# Designing against MalI: covering grease in a ring of positive charge

MalI is a bacterial transcription regulator that controls maltose-related genes, and the version used here, from Enterobacteriaceae, may be only one domain of the protein. The surface addressed by this 88-residue minibinder poses a mixed chemical problem. Its middle is greasy, with V25, L90, L100 and L111 of the target exposed. Around that patch sit side chains that carry or can carry positive charge: R32, R52, H28 and H34. A binder has to cover the grease without leaving the polar groups poorly matched.

Target sequence: MLPRASYLDDVDLIRPDNMQAAQLVTEHLIRRGHQRIAWLGGQSASLTRAERVGGYCATLLKYGLPFHSEWVLECESSQKQAAEAMTGLLRQNPTITAVLCYNNVVATGALVRSVTGWKTERGRWRRELL

The starting design meets this surface mainly with three strands. The third does much of the work. Its S34 and I36 pair backbone-to-backbone with the target's T97 and V99, its W38 covers A21, A22 and V25, and its E40 forms a salt bridge with R52. On the second strand, D22 reaches H28 and R32.

Starting sequence: MKKSVNEILFSFLNGVWRIVIDITVEDDDGSKMSVIVWLEYDPYDEDYSEEEKKEQAETLEKIFKVLFDDKLSEEEKYEKILKILGLD

Backbone model:
């Protein structure tokens, strides 16, 4: 690895374009008619998260949709913590119709929360989502 | 409650395969929510150990094998992908 700007440039050139990817995914949701879109997962120290949330925010701005900081939640990438964060998100913001998850672990926890809440805490899940 | 795949988006950009799956969760009363599943192998992702990155790569490989299986219908691909993710 080179110790200077060319190494940093090479690393930047190899890195996934997280901002562009988040822009495309957010735009996909907007084109499907979503206006109340939340972000779930990742932690504030993560450069990857910062880039992806940045793309989400930029796309909301591009389409004239409001940004709500309370719709952008951190959580560790574990199914249990993602499920807990999803529950809190939907309880406090029941009009959200779409959730962008930081990664597959967060998404699985968010989706398992819906199933688990339905089967084990049926009344709670139904009230919080409907 | 029903989970269904609305769309799978994938790309190969800067040496990284990325799969994004738009999953709709529908309640019995017709209420719907989209949840985005984001899958990629990213060697710079600071949230994962090397072992966890290997597991993600294996999951991604399984999904790509389904996506490129010409013997499967689109619906069969979606059903298998939900199973790989543990969401069936």
């Amino acid at each position: 690895m080179l110790p200077r700007a060319s190494y940093l440039d090479d690393v930047d050139l190899i890195r996934p374009d997280n901002m562009q990817a988040a822009q495309l995914v957010t735009e996909h949701l907007i084109r499907r008619g979503h206006q109340r879109i939340a972000w779930l997962g990742g932690q504030s120290a993560s450069l990857t998260r910062a880039e992806r949330v940045g793309g989400y925010c930029a796309t909301l701005l591009k389409y004239g949709l409001p940004f709500h900081s309370e719709w952008v939640l951190e959580c560790e990438s574990s199914q249990k913590q993602a499920a807990e964060a999803m529950t809190g998100l939907l309880r406090q913001n029941p009009t959200i119709t779409a959730v962008l998850c930081y990664n597959n672990v967060v998404a699985t926890g968010a989706l398992v929360r819906s199933v688990t809440g339905w089967k084990t805490e049926r009344g709670r899940w139904r009230r919080e989502l409907l | 409650m029903k989970k269904s795949v609305n769309e799978i988006l994938f790309s190969f950009l800067n040496g990284v395969w990325r799969i994004v799956i738009d999953i709709t969760v529908e309640d019995d009363d017709g209420s719907k929510m989209s949840v985005i599943v984001w899958l990629e192998y990213d060697p710079y992702d600071e949230d994962y150990s090397e072992e966890e990155k290997k597991e993600q790569a294996e999951t991604l490989e399984k999904i790509f094998k389904v996506l490129f299986d010409d013997k499967l219908s689109e619906e069969e691909k979606y059903e298998k992908i939900l199973k790989i993710l543990g969401l069936d």

Every structure and every verdict on binding below was computed by a model, and none was measured in a laboratory. Each step changed the parent sequence, meaning the best design up to that point.

## R18E

Position 18 lies on the binder's second strand, where R18 rested against the target's A21. The replacement swapped a positive side chain for a negative one.

When R18E was introduced, the complex with the target was predicted to be tighter. E18 made only light contact with P16, A21 and R52, while the pose shifted and the binder's F10 and W38 gained contact with the target's P3 and W39. A likely reason is charge: an acid should sit more comfortably than an arginine near the target's R52. E18 was carried forward.

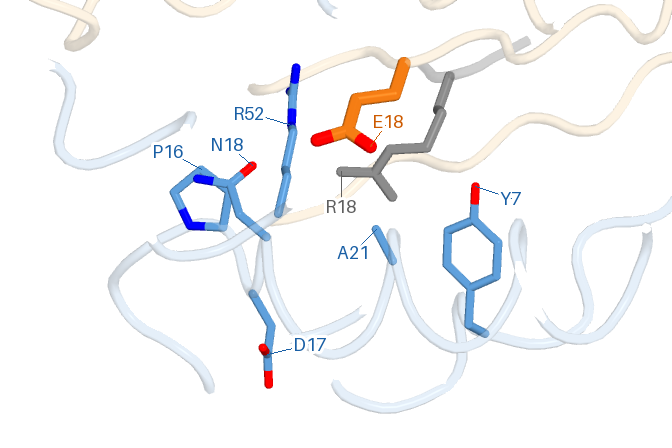
Close-up of R18E, with the old side chain in gray, the new one in orange, and target residues including P16, A21 and R52 in blue. The close-ups each come from a single predicted structure, whose polar contacts are dashed; the text counts only contacts that most of the models share.

## D27Y

D27, near the end of the second strand, had no lasting contact with the target. The replacement put a large aromatic side chain with a hydroxyl group in place of a small acid.

For binding to the target, D27Y was predicted to be detrimental. Y27 did find partners, hydrogen bonding to the target's S114 and resting against it, and the binder's M1 also met S114. The pose moved, though, and F10 lost P3. The contacts alone do not explain the decline. The parent sequence kept D27.

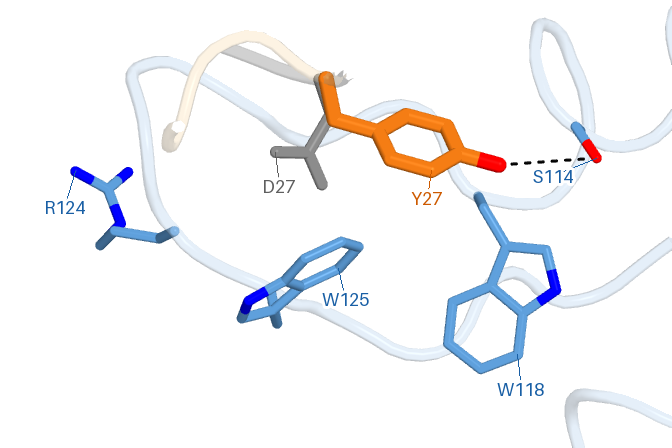
Close-up of D27Y, with target residues S114, W118, R124 and W125 drawn.

## K3R

K3 sits on the first strand, where it lay against the target's L111. Arginine keeps the positive charge but carries it on a broader, flatter group.

Predicted effect on affinity of K3R: beneficial. R3 now lay against V112, and the pose shifted. Elsewhere, E7 gained a salt bridge with R32 and L9 reached R32 and R124, at the cost of E7's contact with H28 and F10's with P3. Since the charge at position 3 did not change, the gain may owe more to this resettling than to R3 itself. R3 joined the parent sequence.

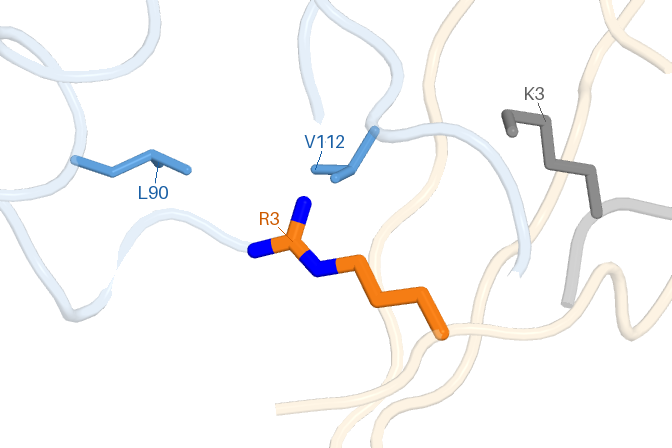
Close-up of K3R, with target residues L90 and V112 drawn.

## E18W, K32E, A57S and G86L

This step made four replacements. E18 was now resting on the target's P16 and forming a salt bridge with R52. K32 on the third strand, A57 on the first helix and G86 in a loop made only slight contact, with T97, L2 and T108 respectively.

Given E18W, K32E, A57S and G86L, the variant was expected to fall far short of the parent sequence in binding the target. The model could not place it reliably, so there are no new contacts to read. Tryptophan cannot replace the acid's charge pairing with R52, which makes E18W a reasonable suspect, but the four changes were never separated. None was kept.

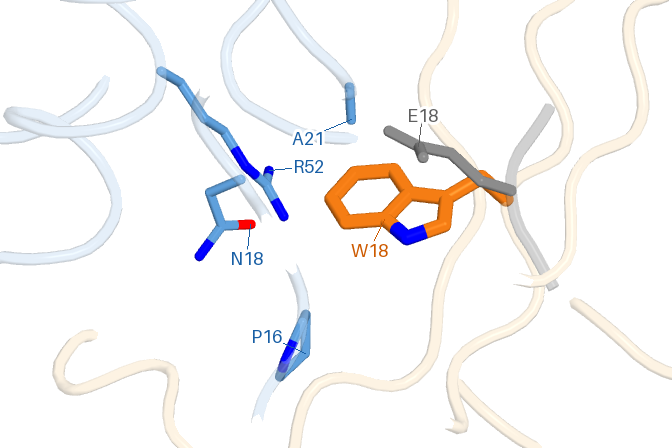
Close-up of E18W, with target residues P16, N18, A21 and R52 drawn.

## E7K and D27Y

E7, on the first strand, was forming salt bridges with the target's R32 and R124. D27 still had no steady partner. This step reversed the charge at position 7 and brought tyrosine back to position 27.

With E7K and D27Y introduced together, binding to the target was predicted to weaken by a large margin. K7 lay against H28 and Y27 against W118, while S34 picked up a hydrogen bond to R32. L9 lost both arginines and F10 lost W125. A lysine cannot form salt bridges with arginines, so losing E7's pairing probably hurt, although D27Y came with it. Both positions stayed as they were.

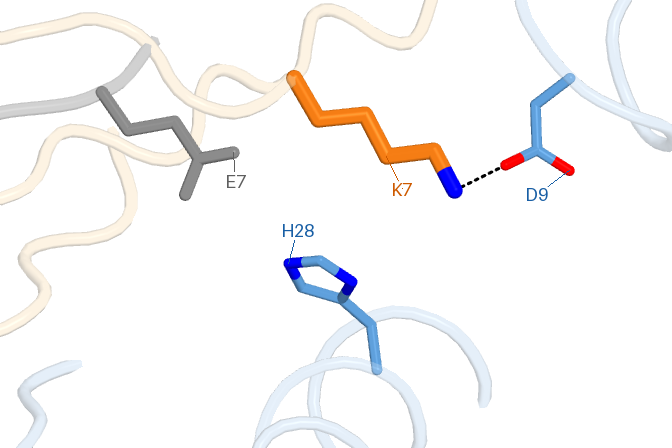
Close-up of E7K, with target residues D9 and H28 drawn.

## L9F, F10M, V25Q and S34D

On the first strand, L9 touched R32 and R124, while F10 covered W125 and paired through its backbone with R124 and R126. V25, on the second strand, only grazed L111. S34, on the third, hydrogen bonded to H34, lay against A98 and paired backbone-to-backbone with T97 and V99.

With L9F, F10M, V25Q and S34D applied, binding to the target was presumably enhanced, according to the model. D34 kept its predecessor's contacts and added a salt bridge with R32. F9 covered L24 and H28, and Q25 settled on L111, but M10 had no steady partner and E7 lost R32. An acid beside R32 is an appealing explanation, though the four replacements share the credit. All four were carried forward.

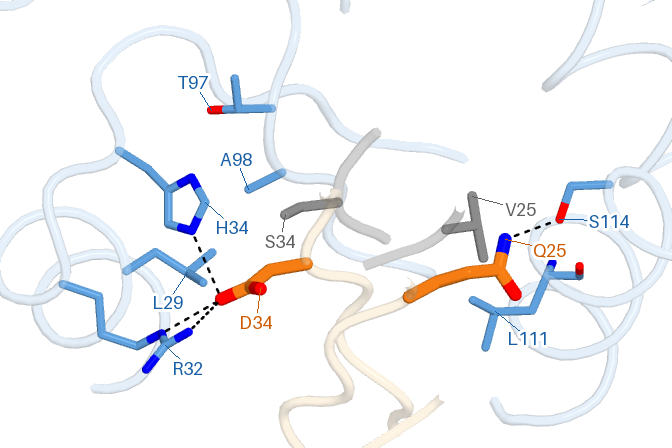
Close-up of S34D and V25Q, with target residues including R32, H34, A98 and L111 drawn.

## V20W

V20, on the second strand, rested against the target's V25. Tryptophan is also hydrophobic, but far larger.

When V20W was introduced, the complex with the target was predicted to be weaker. W20 kept V25 and added A21. Meanwhile E18 lost its salt bridge with R52, T24 its hydrogen bond to R32, and D34 its contact with L29. The extra bulk probably disturbed polar contacts nearby that were worth more than the added coverage. V20 stayed.

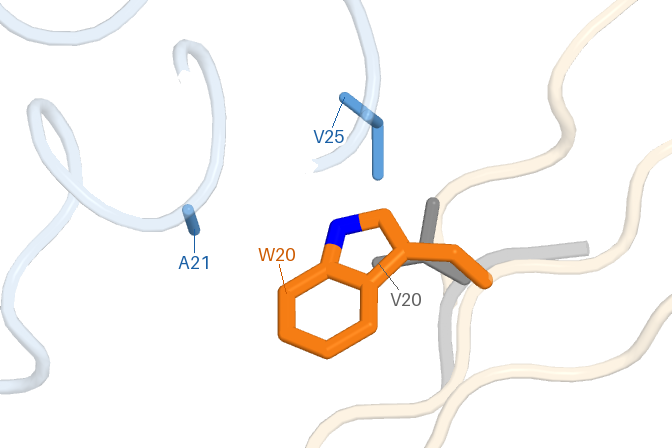
Close-up of V20W, with target residues A21 and V25 drawn.

## D34Y

D34 now held a salt bridge with the target's R32, a hydrogen bond to H34, contacts with L29 and A98, and backbone pairing with T97 and V99. Tyrosine put a neutral ring in its place.

For binding to the target, D34Y was predicted to be strongly detrimental. The model no longer found a dependable arrangement of the two proteins. This was a single replacement, so the loss belongs to it. Tyrosine has no negative charge to offer R32, which is the likeliest reason. The parent sequence kept D34.

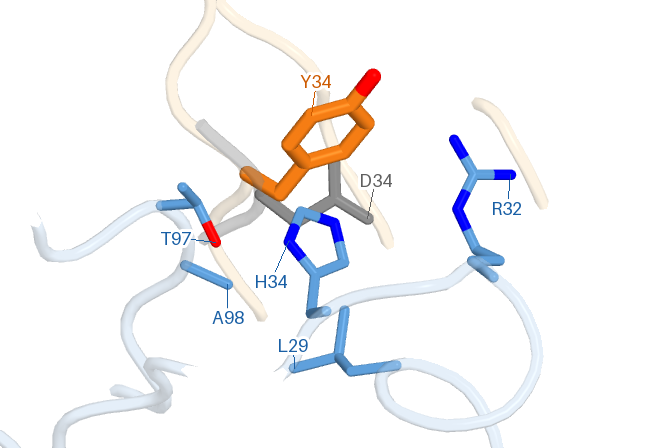
Close-up of D34Y, with target residues L29, R32, H34, T97 and A98 drawn.

## E7P, D34E, L39R and L87H

E7 now touched only H28. D34 had the contacts described in the previous step, L39 on the third strand lay against N104, and L87, near the binder's end, covered T108 and L111. Glutamate at position 34 would keep the charge on a longer side chain.

Predicted effect on affinity of E7P, D34E, L39R and L87H: detrimental, and severely so. Again, no trustworthy pose emerged. Proline lacks the backbone N–H that strands use for pairing, so E7P may have done much of the damage. The set leaves open whether glutamate could serve at position 34. All four were dropped.

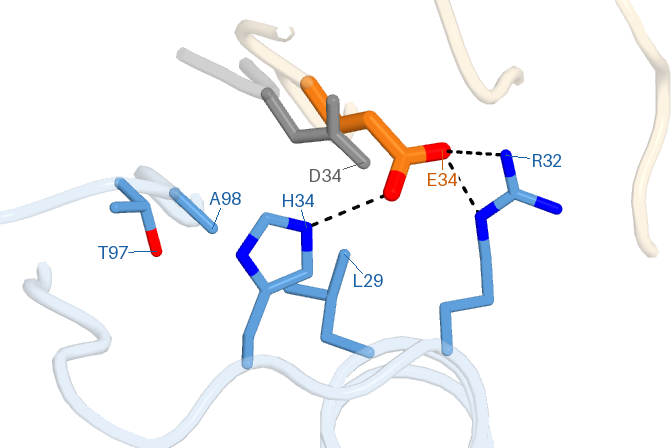
Close-up of D34E, with target residues L29, R32, H34, T97 and A98 drawn.

## F12L, S31N, E40M and D42S

F12 brushed the target's L8, while S31 and D42 had no steady partner. E40, on the third strand, formed a salt bridge with R52.

Given F12L, S31N, E40M and D42S, the variant was expected to fall far short of the parent sequence in binding the target. N31 gained a hydrogen bond to T120, M40 covered P16 and A21, and S42 also met P16. L12 found nothing lasting, and E18 lost its own salt bridge with R52. Removing E40's charge in front of that arginine is the plainest suspect, but the replacements were not tested apart. E40 and its companions stayed.

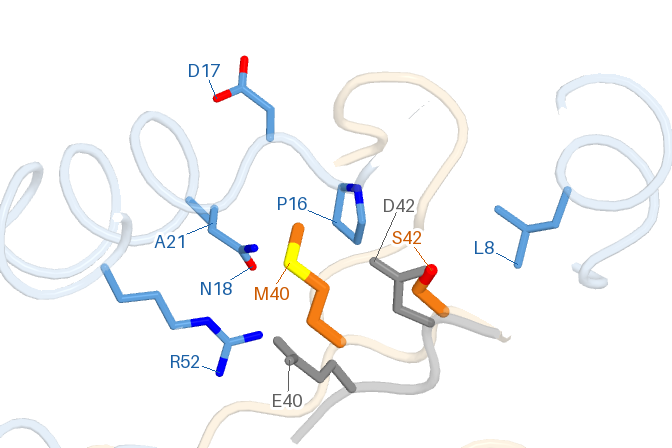
Close-up of E40M and D42S, with target residues including P16, A21 and R52 drawn.

## R3L and D34Y

R3 was now hydrogen bonding to the backbone of the target's L111 and resting against its side chain. D34 still held R32 and H34. This step replaced both charged residues with neutral ones.

With R3L and D34Y introduced into the binder, binding to the target was predicted to weaken greatly. The model gave no reliable placement. D34Y alone had already produced that result, probably by removing the charge facing R32, so this step says little about R3L. Neither was kept.

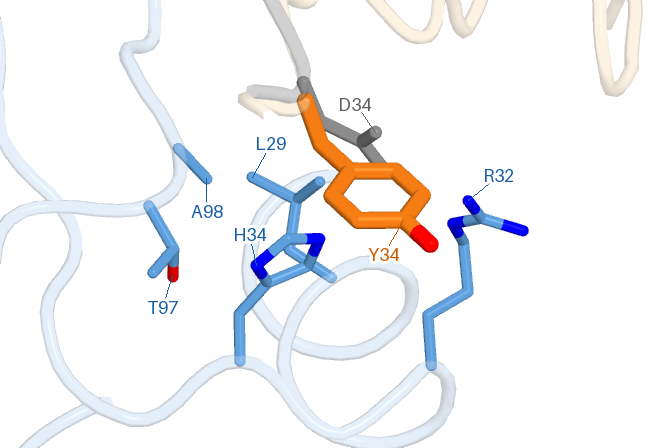
Close-up of D34Y in the variant that also carries R3L, with target residues including R32, H34 and A98 drawn.

## M33Y

M33, on the third strand, filled a greasy part of the site formed by the target's M86, L90 and I96, along with T97.

With M33Y applied, binding to the target was presumably reduced, by the model's estimate. Y33 kept M86, L90 and T97 and gained a hydrogen bond to R113, but lost I96. The pose shifted and W38 came away from W39. Methionine is flexible and wholly nonpolar in character, so it may suit this pocket better than a rigid ring with a hydroxyl. M33 stayed.

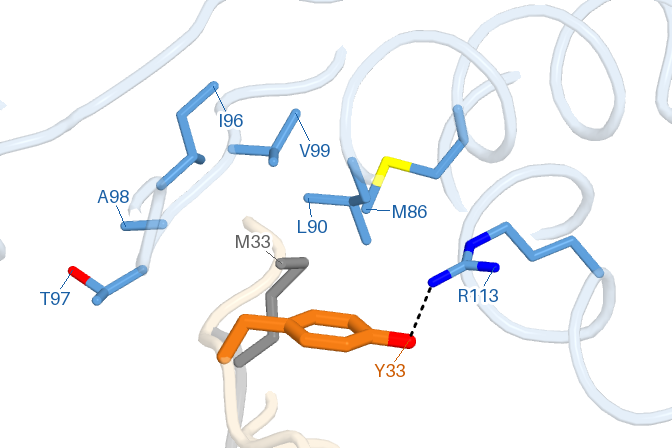
Close-up of M33Y, with target residues including M86, L90, I96 and R113 drawn.

## E7K and V37M

E7 touched H28 and no longer had a salt bridge. V37, on the third strand, lay against N104 and A107. This step tried lysine at position 7 again, now with a longer hydrophobic side chain at position 37.

When E7K and V37M were introduced, the complex with the target was predicted to be tighter. Both new residues kept their predecessors' partners. F9 and W38 each gained V25, and W38 also gained L100, while E18 lost R52 and L87 lost T108. This time lysine cost no salt bridge at position 7, which may be why it was tolerated. The gain belongs to the pair, and both were carried forward.

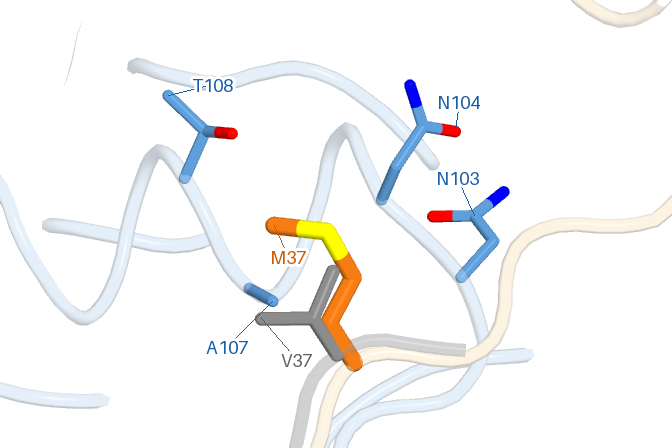
Close-up of V37M, with target residues N103, N104, A107 and T108 drawn.

## D27Y, in the new parent

D27 remained without a steady partner, and the rest of the interface had changed since tyrosine was last tried there.

For binding to the target, D27Y was predicted to be neutral. Y27 hydrogen bonded to S114 and rested against V115. The contacts do not show why these additions brought no gain, or why the same replacement had looked harmful in an earlier parent. D27 was retained.

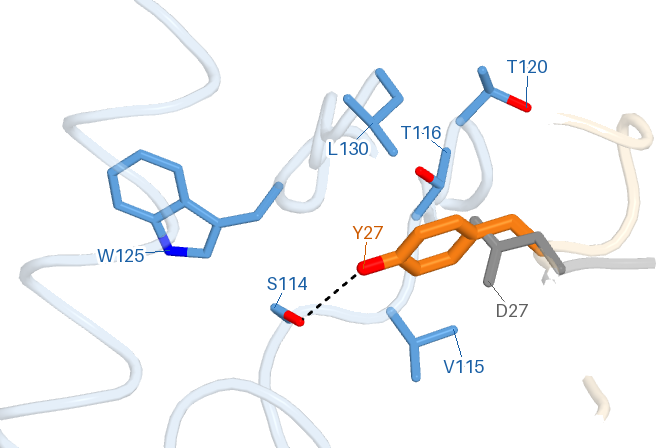
Close-up of D27Y in the later parent, with target residues including S114, V115 and W125 drawn.

## F9Y

F9, on the first strand, covered the target's V25 and H28. Tyrosine keeps the aromatic ring and adds a hydroxyl.

Predicted effect on affinity of F9Y: none to speak of. Y9 held both V25 and H28. R3 regained contact with L111, while W38 lost V25. The preserved ring probably accounts for the even result. The parent sequence kept F9.

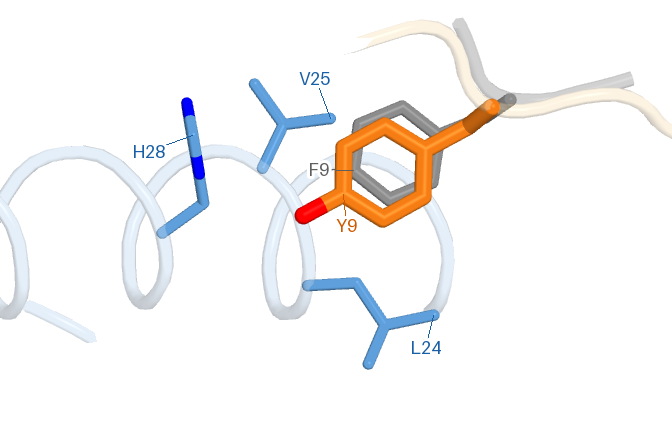
Close-up of F9Y, with target residues L24, V25 and H28 drawn.

## S11W and Q25W

S11 lightly touched I14, R15 and P16 of the target. Q25, on the second strand, hydrogen bonded to the backbone of L111 and lay against its side chain.

Given S11W and Q25W, the variant was expected to fall far short of the parent sequence in binding the target. W11 covered A21, W25 covered L111 and W125, and E18 recovered its salt bridge with R52. Even so, the pose shifted, Q25's hydrogen bond was gone and D47 lost S46. Two bulky rings may have been too much for this edge of the interface, though which mattered more is unknown. Neither was kept.

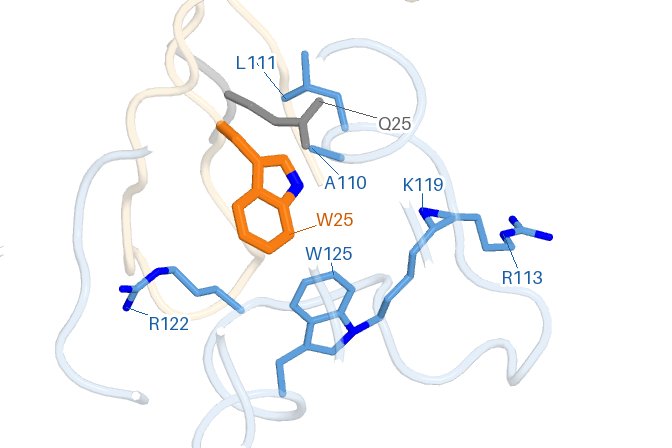
Close-up of Q25W, with target residues including L111, R113 and W125 drawn.

## L13Y, V16P, D22Y and I23P

L13 rested on the target's I14, and V16 had no steady partner. D22 held H28 through a hydrogen bond and R32 through a salt bridge, and its neighbour I23 covered L111.

With L13Y, V16P, D22Y and I23P introduced, binding to the target was predicted to weaken by a wide margin. No dependable pose was found. Two prolines in one strand would be expected to disrupt its backbone pairing, but D22Y also removed a charge facing R32, and the step cannot divide the blame. All four were rejected.

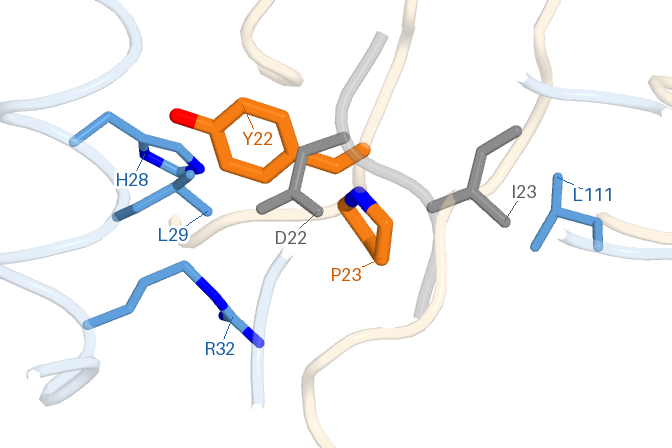
Close-up of D22Y and I23P, with target residues H28, L29, R32 and L111 drawn.

## S11G, E18I, I23L and D27E

S11 and E18 made only light contact, E18 with P16, A21 and R52. I23 covered L111, and D27 had no steady partner.

With S11G, E18I, I23L and D27E applied, binding to the target was presumably reduced, again by prediction. E27 gained a salt bridge with R113. Against that, I18 touched nothing steadily, L23 only grazed L111, W38 lost W39 and L100, and D47 lost its hydrogen bond to Y102. One new charge pair probably could not offset that thinner coverage. The parent sequence stood.

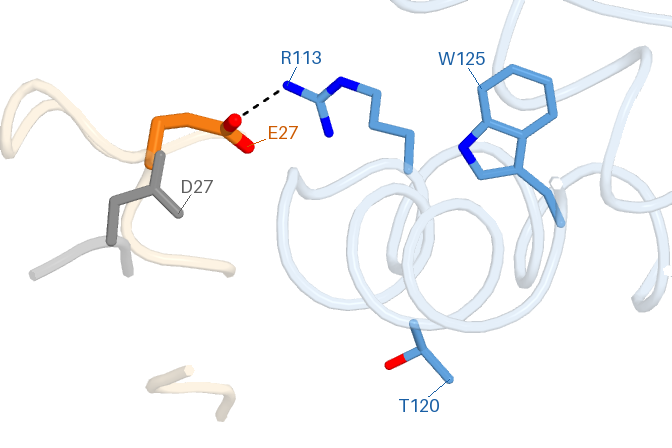
Close-up of D27E, with target residues R113, T120 and W125 drawn.

## The design that came out ahead

The best design overall was the one reached with E7K and V37M. Relative to the start it carries K3R, E7K, L9F, F10M, R18E, V25Q, S34D and V37M, and it was predicted to bind far better than the starting design.

Final sequence: MKRSVNKIFMSFLNGVWEIVIDITQEDDDGSKMDVIMWLEYDPYDEDYSEEEKKEQAETLEKIFKVLFDDKLSEEEKYEKILKILGLD

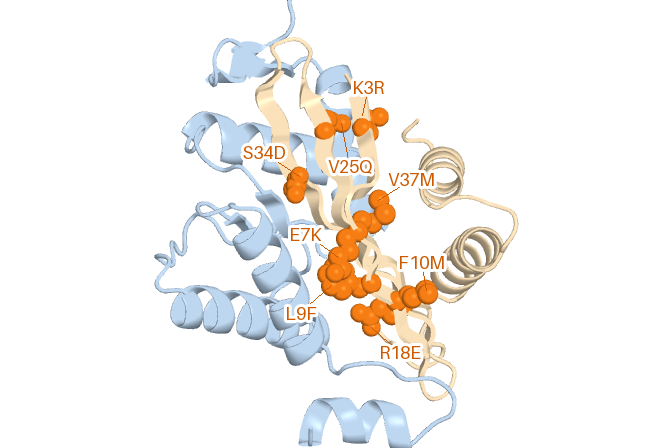
The whole final complex, with the target in pale blue, the binder in pale orange, and the side chains that differ from the start shown as orange spheres.

## What this target wants from a binder

The predictions favor a binder whose third strand lies along the target's T97–N104 stretch, with acids facing the arginines and hydrophobic side chains over the grease. Position 34 gives the clearest lesson. Aspartate there meets R32 and H34, and tyrosine alone was enough to ruin the predicted complex. Glutamate was tried only in a failed group, so it remains an open question.

Acids also look right at 22 and 40, facing R32 and R52, though both were challenged only in groups. At 18, glutamate beat arginine on its own, and the groups containing tryptophan or isoleucine did worse. Its salt bridge with R52 is absent from the final model, so that bond does not seem essential.

For the greasy center, the predictions favor methionine over tyrosine at 33, and an aromatic ring at 9, where phenylalanine and tyrosine scored alike. Methionine at 37 arrived with a gain shared with E7K. V35, I36 and W38 cover much of the patch in the final model, but they were never varied, so their importance is inferred from contacts alone.

At the edges, arginine is favored over lysine at 3, and glutamine at 25 reaches the backbone of L111. Position 7 depends on context: lysine was part of a loss when glutamate held two salt bridges, and part of a gain when it held none. Tyrosine at 27 never helped, even when it made new contacts.

The main things to avoid are neutral residues where an acid faces R32, and tryptophan at 20, where extra bulk came at the expense of polar contacts. Prolines in the strands and tryptophans at 11 and 25 also deserve caution, although they failed only in company. A new contact is worth having only if the rest of the interface stays in place.